# Redesigning a nanobody against YtxJ

A lone cysteine sits in a loop just ahead of a helix in YtxJ, a bacillithiol system protein from Robiginitalea. The surface around it is the target for the nanobody studied here. All structures and effects below come from computer modelling, not from measurement.

Target sequence: MKLGSLFKSGRGDKPVFPWKPLNQEEQLEQLLQDSADRPQVVFKHSTRCGISSMMLRRFENIWINEEGADFYYLDLISFRGLSAMIADKSGVRHESPQVLIFENGQVKAVASHSAIGELSL

Starting nanobody: QVQLVESGGGLVQPGGSLRLSCAASGFILSYPYSSWVRQAPGEGFEWVSSIDPDGKTHDGDSAKGRFTTSRDDAKNTLYLQMSNLQPEDTGVYYCATLYEINEDDFEESWGQGTQVTVSS

In silico complex, binder last:
């Protein structure tokens, strides 16, 4: 009997990542304000894309123990308008998957696709 | 018509090497982001490595120090050079590309895969 074989894809036993869903315009304004006190991290994810899903899991594994930031998850398929607002307000060209880190109302760092794994606060 | 065709898989002993190829047709391979992905029997997909349009590579944990991703633009082909292979590297290896169709939409393409088996 092999109960542990369910986790061979590199995920193992992992805690639930503390995502805040980003699904309203008011949240975007609030996170920009909050970024004066704590880094605000936004992960833009395409739920229909296998590559995006793998980058999301890699991000979760790397960042699970980070307690100095707030983490937002944006479902790009469901909330295309918010993605456009982020690009407009940040001046950062939209890509997917993409992570943006906001500090003091400004983009401190951005990474897309495989570069997401190299990102730090 | 977009196609990705992997080749170069096979049976190899532990510690051995293989070079995988992914021939692309119907598009220019340097335009999208390109990745190697693998799946062990009965497991989910694992990202192995990627190469950006400008040629910069990124390695997953399983690939660091052992696998090298490259792209030959003249041949429109992606490569994965694998060394020091171990039984846990056994699986089907896929190449996959991701490019943006427009600002709010993008396309993901996958090959059919090539089998790598590491066994004594």
């Amino acid at each position: 009997m092999k109960l542990g074989s369910l986790f061979k894809s590199g995920r193992g036993d992992k805690p639930v990542f503390p995502w805040k869903p980003l699904n309203q315009e008011e949240q975007l304004e609030q996170l920009l304000q909050d970024s004066a006190d704590r880094p605000q991290v936004v992960f833009k994810h395409s739920t229909r894309c296998g590559i995006s899903s793998m980058m999301l899991r890699r991000f979760e594994n790397i960042w699970i123990n980070e307690e100095g930031a707030d983490f937002y998850y944006l479902d790009l398929i469901s909330f295309r308008g918010l993605s456009a607002m982020i690009a407009d307000k940040s001046g950062v060209r939209h890509e997917s998957p993409q992570v943006l880190i906001f500090e003091n109302g400004q983009v401190k760092a951005v990474a897309s696709h495989s570069a997401i794994g190299e990102l730090s606060l | 018509q977009v196609q990705l065709v992997e080749s170069g898989g096979g049976l190899v002993q532990p510690g051995g090497s293989l070079r995988l190829s992914c021939a692309a047709s119907g598009f220019i391979l340097s335009y999208p982001y390109s990745s190697w992905v693998r799946q062990a029997p009965g497991e989910g997909f694992e990202w192995v490595s990627s190469i950006d349009p400008d040629g910069k590579t990124h390695d997953g944990d399983s690939a660091k120090g052992r696998f090298t991703t490259s792209r030959d633009d003249a041949k429109n082909t992606l490569y994965l050079q694998m060394s020091n292979l171990q039984p846990e590297d056994t699986g089907v290896y896929y190449c996959a590309t991701l490019y943006e169709i427009n600002e709010d939409d993008f396309e993901e393409s996958w090959g059919q895969g090539t089998q790598v088996t590491v066994s004594s």

Residues are numbered sequentially along each chain, without an antibody numbering scheme. Each variant is compared with the parent sequence, meaning the best design up to that point.

## 1. Tyr33Leu

What happens when leucine replaces Tyr33 in the nanobody's CDR1?

The change is predicted to weaken binding. Tyrosine rests against the target's His113 and hydrogen-bonds to its Glu95. Leucine still meets the histidine but has no hydroxyl to offer the glutamate, and the binder's Phe106 also leaves target Ser46. The site seems to suit a long aromatic side chain with a polar tip.

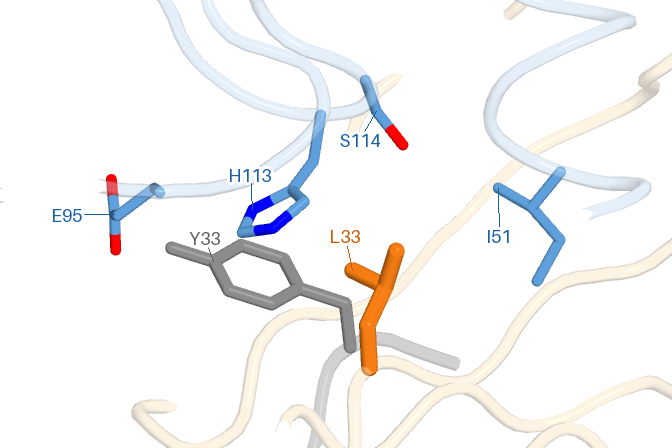
Tyr33Leu near target Ile51, Glu95, His113 and Ser114, with the old side chain in gray, the new one in orange and target residues in blue. Dashes in these pictures mark polar contacts in a single prediction; the discussion ignores those that don't recur across predictions.

## 2. Ser35Val/Glu100Gly

How does the design fare with Ser35Val in CDR1 and Glu100Gly in CDR3?

The modelled interaction gets weaker. Valine settles against target Ile51, which serine only grazes, while glycine gives up the glutamate's marginal contact with target His94. The binder's Tyr33, Asp104 and Phe106 also lose their contacts with target Glu95, Arg80 and Cys49, respectively. Glycine may loosen CDR3, but the two changes cannot be judged separately.

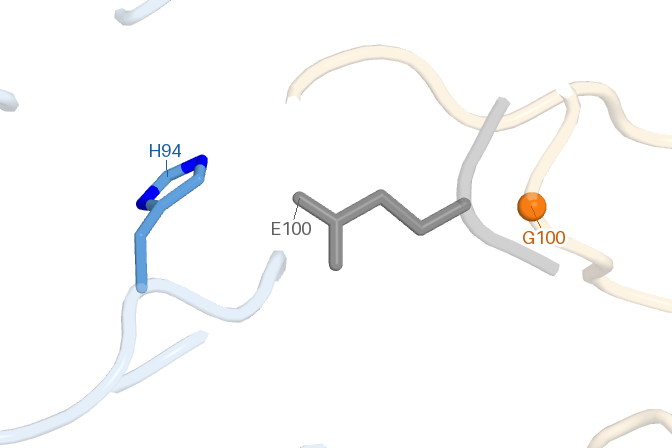
Glu100Gly beside target His94.

## 3. Ser50Tyr

What does tyrosine do in place of Ser50 in CDR2?

Ser50Tyr is predicted to weaken binding sharply. The binder's serine hydrogen-bonds to target Ser114, whereas the tyrosine variant cannot be placed reliably on the target. A plausible reading is that the ring needs more room than this spot offers.

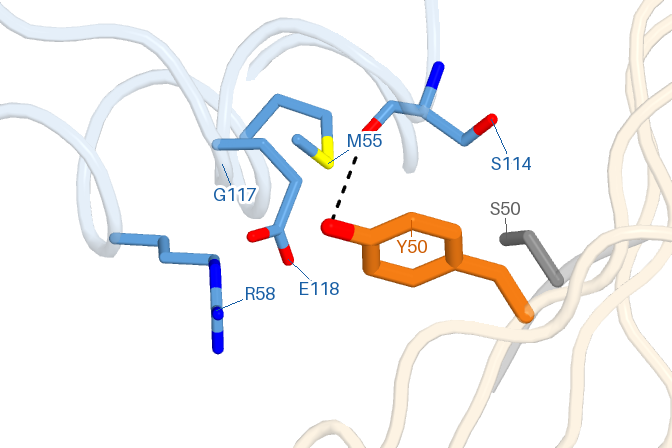
Ser50Tyr with target Met55, Arg58, Ser114, Gly117 and Glu118.

## 4. Ser50Pro

And if the binder's Ser50 becomes proline?

The modelled interaction gets much weaker, again with no dependable binding orientation. Proline is compact, but it has no hydroxyl for target Ser114, and its ring constrains the backbone, which may distort this part of CDR2.

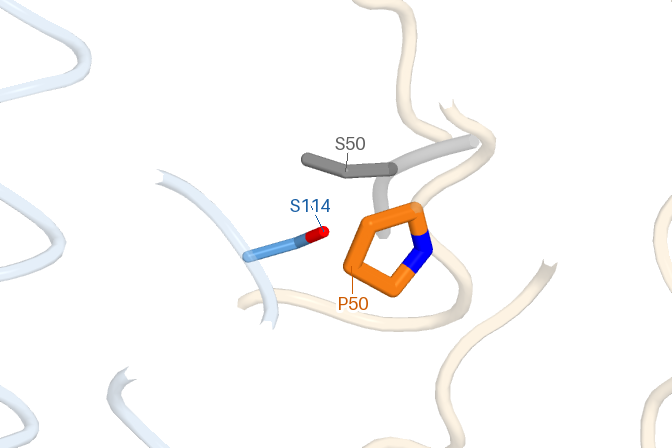
Ser50Pro beside target Ser114.

## 5. Ser50Asp/Phe106Tyr

What follows from pairing Ser50Asp in CDR2 with Phe106Tyr in CDR3?

Together they are predicted to weaken binding. Aspartate keeps the hydrogen bond to target Ser114, and the binder's His58 adds another to the same residue. The ring at position 106 moves from target Ser46 and Cys49 to Ser96. Meanwhile the binder's Tyr33 loses its bond to target Glu95, and its Leu98 parts from target Ile51. These losses may outweigh the gain, though either change could be responsible.

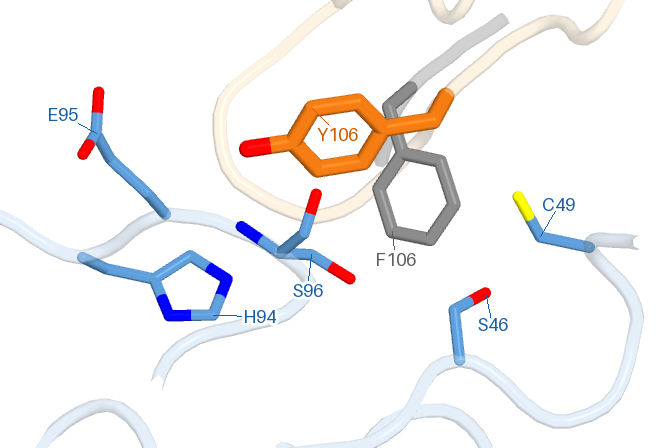
Phe106Tyr among target Ser46, Cys49, His94, Glu95 and Ser96.

## 6. Lys56Leu

How does swapping the CDR2 residue Lys56 for leucine affect the complex?

The modelled interaction weakens. Lysine only brushes target Glu118, and leucine finds no lasting partner. The binder's Phe106 also slips off target Ser46. Opposite charges attract even without close contact, so the lysine may contribute more than its light touch suggests.

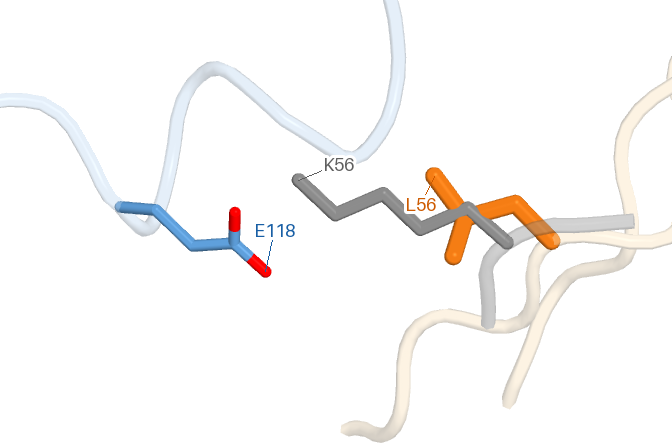
Lys56Leu near target Glu118.

## 7. Ser50Arg

What is the effect of arginine at the binder's position 50?

A large loss of binding strength is predicted. The serine's hydrogen bond to target Ser114 gives way to a complex too uncertain to interpret. Arginine is a good hydrogen-bond donor, but its long, charged side chain is probably hard to accommodate here.

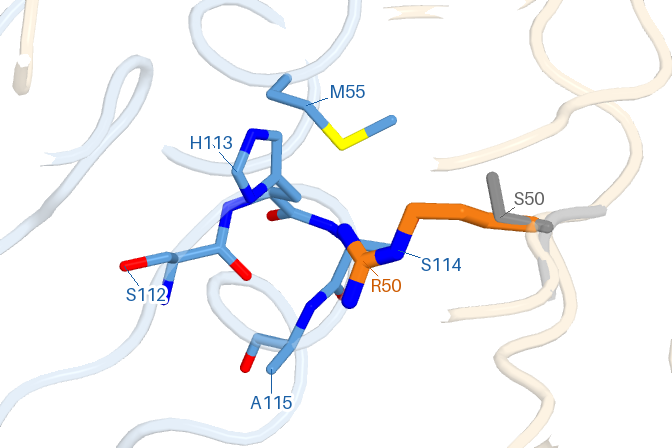
Ser50Arg laid onto the parent's pose, with target Met55, Ser112, His113, Ser114 and Ala115.

## 8. Ser50Asn

How does asparagine compare with the binder's Ser50?

The modelled interaction gets far weaker. Asparagine keeps the hydrogen bond to target Ser114 and also presses against that residue, so the contacts alone do not explain the drop. Even a modest increase in size may be too much.

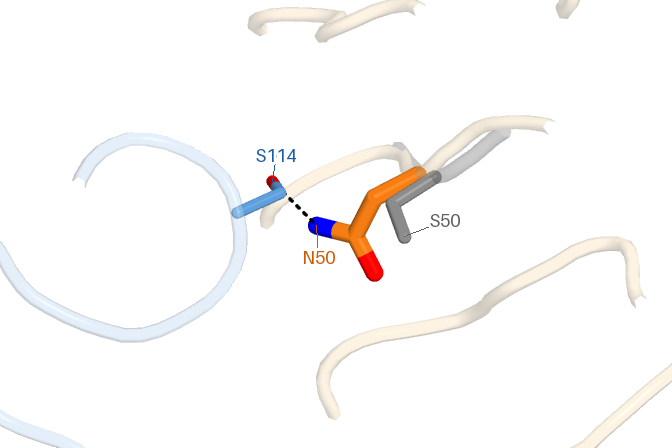
Ser50Asn beside target Ser114.

## 9. Ser35Arg

What happens when Ser35 in CDR1 becomes arginine?

This change is predicted to weaken binding severely. Serine sits at the edge of contact with target Ile51, and with arginine no trustworthy arrangement of the two proteins emerges. A bulky charged group is probably a poor neighbour for that hydrophobic side chain.

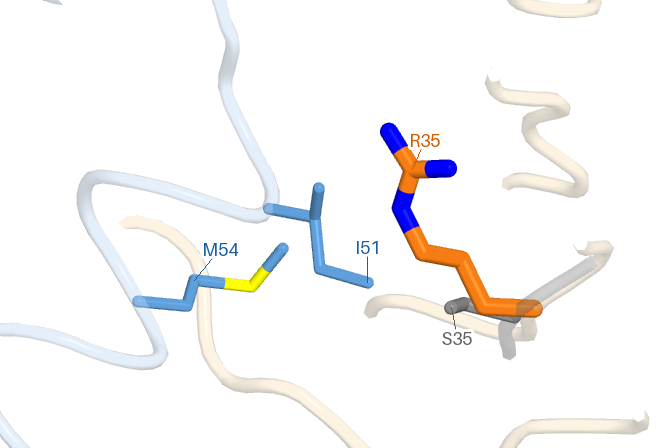
Ser35Arg near target Ile51 and Met54.

## 10. Ser50Tyr/Leu98Phe

What does combining Ser50Tyr with Leu98Phe in CDR3 do?

The modelled interaction gets much weaker. In the parent sequence, Leu98 nestles among target Cys49, Ile51 and His113, and Ser50 bonds to target Ser114. The variant has no reliable position on the target. Since Ser50Tyr has that effect alone, little can be learned about the phenylalanine.

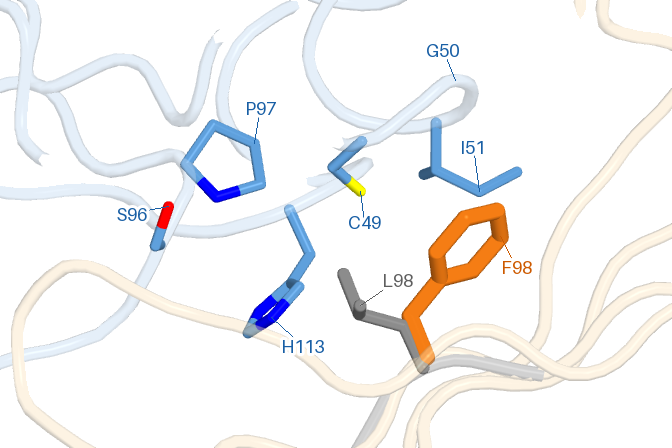
Leu98Phe laid onto the parent's pose, with target Cys49, Gly50, Ile51, Ser96, Pro97 and His113.

## 11. Phe106Leu

How does leucine perform in place of Phe106 in CDR3?

Predicted binding stays about the same. Leucine keeps the contact with target Cys49 but not with Ser46. The binder's Tyr33 now leans on target Glu95, while its Glu103 loses a backbone hydrogen bond to target His94. An aromatic ring appears dispensable here, but with nothing gained overall, the parent sequence stays.

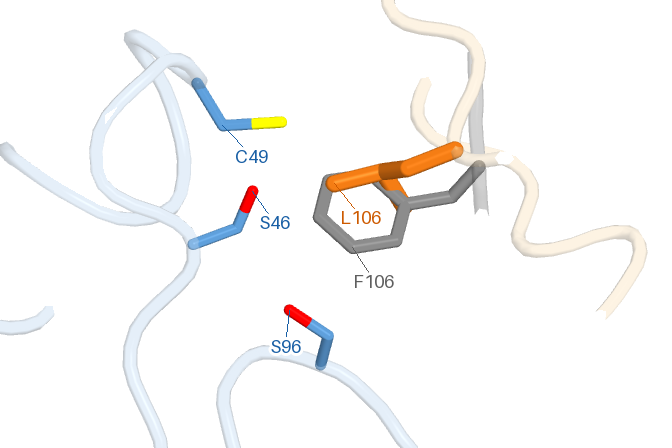
Phe106Leu with target Ser46, Cys49 and Ser96.

## 12. His58Phe/Phe106Trp

What comes of His58Phe in CDR2 together with Phe106Trp in CDR3?

The pair is predicted to strengthen binding, and this variant becomes the parent sequence. Phe58 keeps the histidine's contacts with target Ser114 and Ala115, and lies against Glu118 instead of hydrogen-bonding to it. Trp106 trades target Ser46 and Cys49 for Glu95 and Ser96.

The effects spread. The binder's Phe45 reaches target Met54, and its Glu100 and Asp105 form salt bridges with target Arg93 and Arg80, respectively. Lost are the hydrogen bonds from binder Tyr33 to target Glu95 and from binder Glu103 to target His94, along with Asp104's packing against target Arg80. Broader rings and new charge pairs may more than compensate, but neither change can be credited alone.

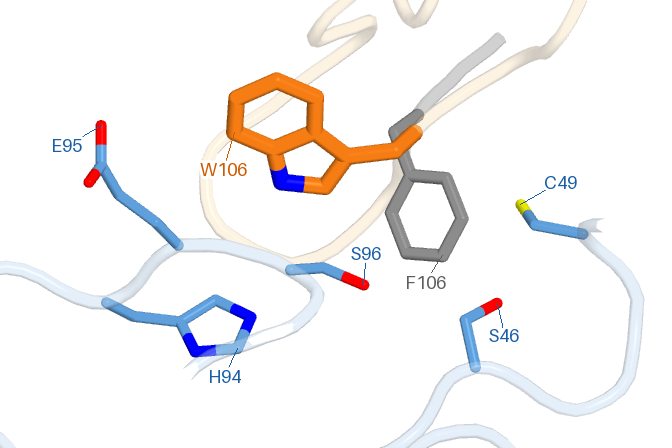
Phe106Trp among target Ser46, Cys49, His94, Glu95 and Ser96.

## 13. Asp104His

What does histidine do at the CDR3 position held by Asp104?

The modelled interaction gets weaker. In the current parent sequence, Asp104 hydrogen-bonds through its backbone to target Arg80. Histidine merely rests against that arginine. Losing the bond, and a negative charge next to a positive residue, may account for the decline.

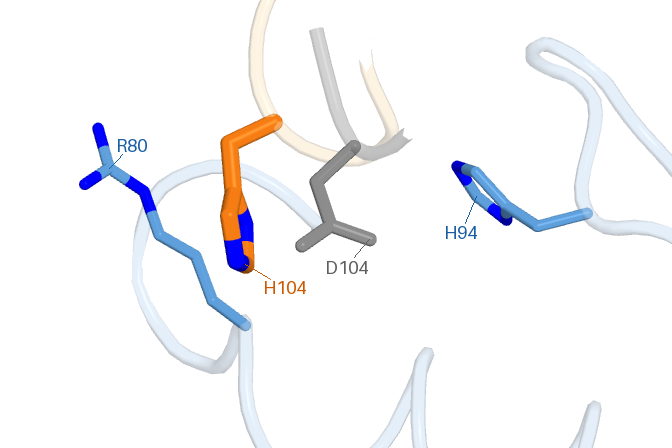
Asp104His near target Arg80 and His94.

## 14. Glu100Arg

How does reversing the charge of Glu100 in CDR3 turn out?

Glu100Arg is predicted to strengthen binding and is carried forward. The glutamate's salt bridge with target Arg93 disappears. The new arginine lies along Arg93 despite their like charges and hydrogen-bonds to the backbone of target His94.

The binder's Glu103 takes over the salt bridge to Arg93, its Asp104 shifts a backbone hydrogen bond from target Arg80 to His94, and its Trp106 gains target His113. The acidic CDR3 seems able to offset the repulsion while benefiting from arginine's reach.

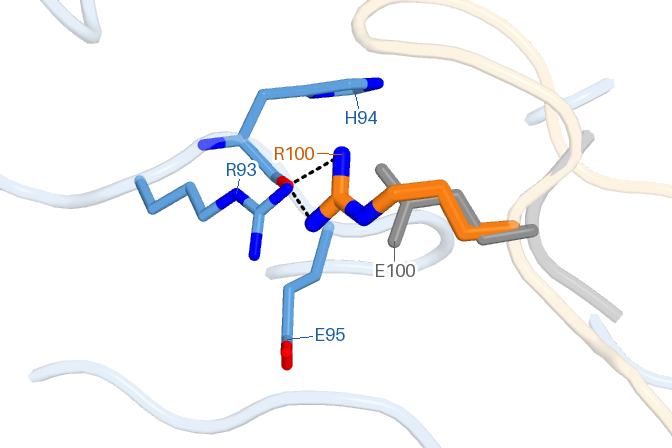
Glu100Arg with target Arg93, His94 and Glu95.

## 15. Leu98Asn

What happens when asparagine replaces Leu98 in CDR3?

The modelled interaction gets stronger, so Leu98Asn joins the parent sequence. Asparagine keeps the leucine's contacts with target Ile51 and His113 but not with Cys49, and the binder's Ser50 loses its hydrogen bond to target Ser114. These contacts do not explain the gain, though it suggests that position 98 need not be hydrophobic.

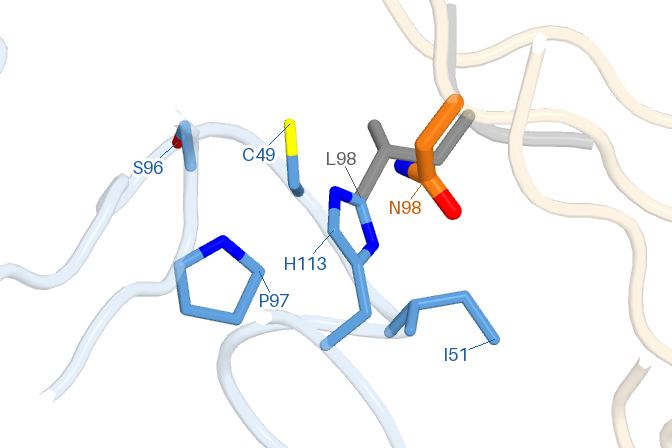
Leu98Asn among target Cys49, Ile51, Ser96, Pro97 and His113.

## 16. Ser50Asp/Asp104Gln

How does the design respond to Ser50Asp in CDR2 with Asp104Gln in CDR3?

The combination is predicted to weaken binding greatly. Asp50 presses on and hydrogen-bonds to target Ser114, which the serine now only skims. Gln104 keeps the backbone bond to target His94 and adds hydrogen bonds to target Ser83 and the backbone of Arg80. However, the binder's Asn98 and Glu108 lose their packing against target Ile51 and Gly50, respectively. The new bonds may come at the cost of fit at that helix, and the blame cannot be divided between the changes.

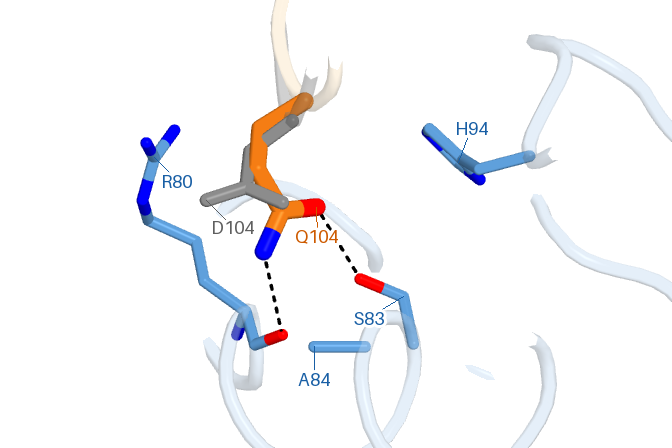
Asp104Gln with target Arg80, Ser83, Ala84 and His94.

## 17. Glu108Leu

What is the result of exchanging Glu108 in CDR3 for leucine?

The modelled interaction becomes far weaker, and the placement of the nanobody is uncertain. Glutamate lies against target Cys49, Gly50 and Ile51 and hydrogen-bonds to the backbone of the last two, where a helix begins. A helix's first turn exposes NH groups and carries partial positive charge, which suits a carboxylate. Leucine cannot cap it, which probably explains the loss.

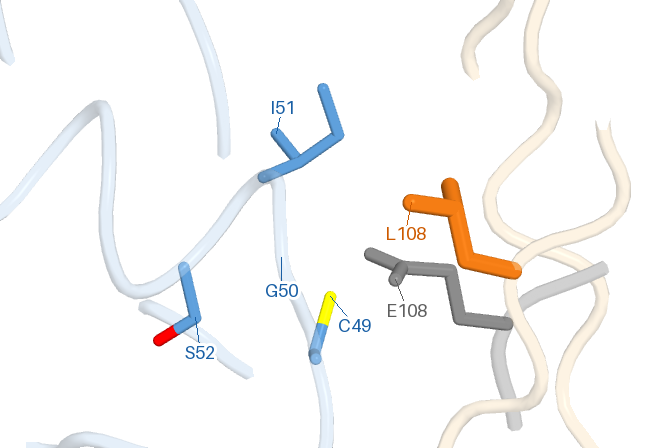
Glu108Leu at target Cys49, Gly50, Ile51 and Ser52.

## 18. Tyr33Val

How does valine fare in place of Tyr33 in CDR1?

Tyr33Val is predicted to weaken binding. In this parent sequence, tyrosine again hydrogen-bonds to target Glu95 and lies against both it and His113. Valine retains only the histidine contact. The binder's Ser50 regains its bond to target Ser114, but its Trp47 loses touch with that residue. As with leucine, an aliphatic side chain seems unable to match tyrosine's reach and polar tip.

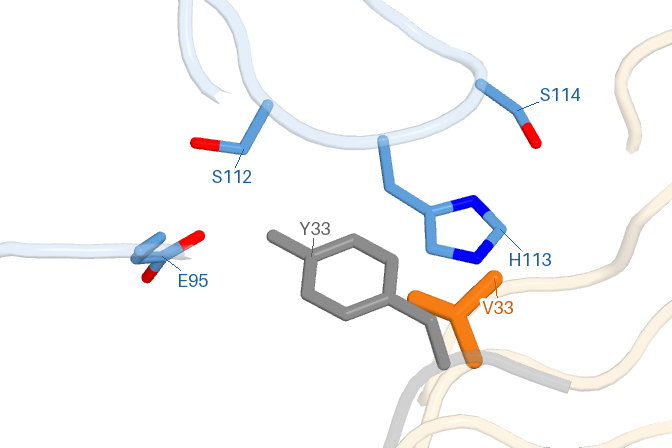
Tyr33Val with target Glu95, Ser112, His113 and Ser114.

## The resulting design

The best design is variant 15, which carries His58Phe/Leu98Asn/Glu100Arg/Phe106Trp. It is predicted to bind much more strongly than the starting nanobody, and its interface is modelled with confidence.

Final sequence: QVQLVESGGGLVQPGGSLRLSCAASGFILSYPYSSWVRQAPGEGFEWVSSIDPDGKTFDGDSAKGRFTTSRDDAKNTLYLQMSNLQPEDTGVYYCATNYRINEDDWEESWGQGTQVTVSS

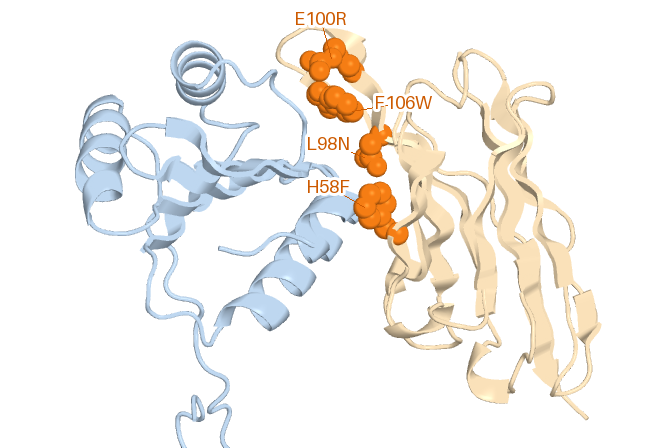
The whole final complex, with the target in pale blue, the binder in pale orange and the side chains that differ from the start as orange spheres.

## What YtxJ wants from a binder

The predictions favor an acidic cap, the binder's Glu108, for the helix starting at target Gly50 and Ile51. Further along that helix, target Met54 is covered by the hydrophobic framework residues Val37, Phe45, Trp47 and Trp110, none of which was varied.

Around target Glu95 and His113, the predictions favor tyrosine at binder position 33, with asparagine preferred to leucine at 98. The binder's Phe58 covers target Ser114, Ala115 and Glu118, and its Trp106 covers target Glu95 and Ser96, though these two rings are supported only as a pair.

Toward target Arg80, Arg93 and His94, the favored CDR3 has arginine at 100 alongside acidic Glu103, Asp104 and Asp105. In CDR2, the positive charge of Lys56 is worth keeping, and it forms a salt bridge with target Glu118 in the final model.

The predictions disfavor aliphatic residues at binder positions 33, 56 and 108, arginine at 35 and histidine at 104. They also disfavor every replacement tried for the binder's Ser50, where a small, unconstrained residue appears to matter more than a hydrogen bond to target Ser114.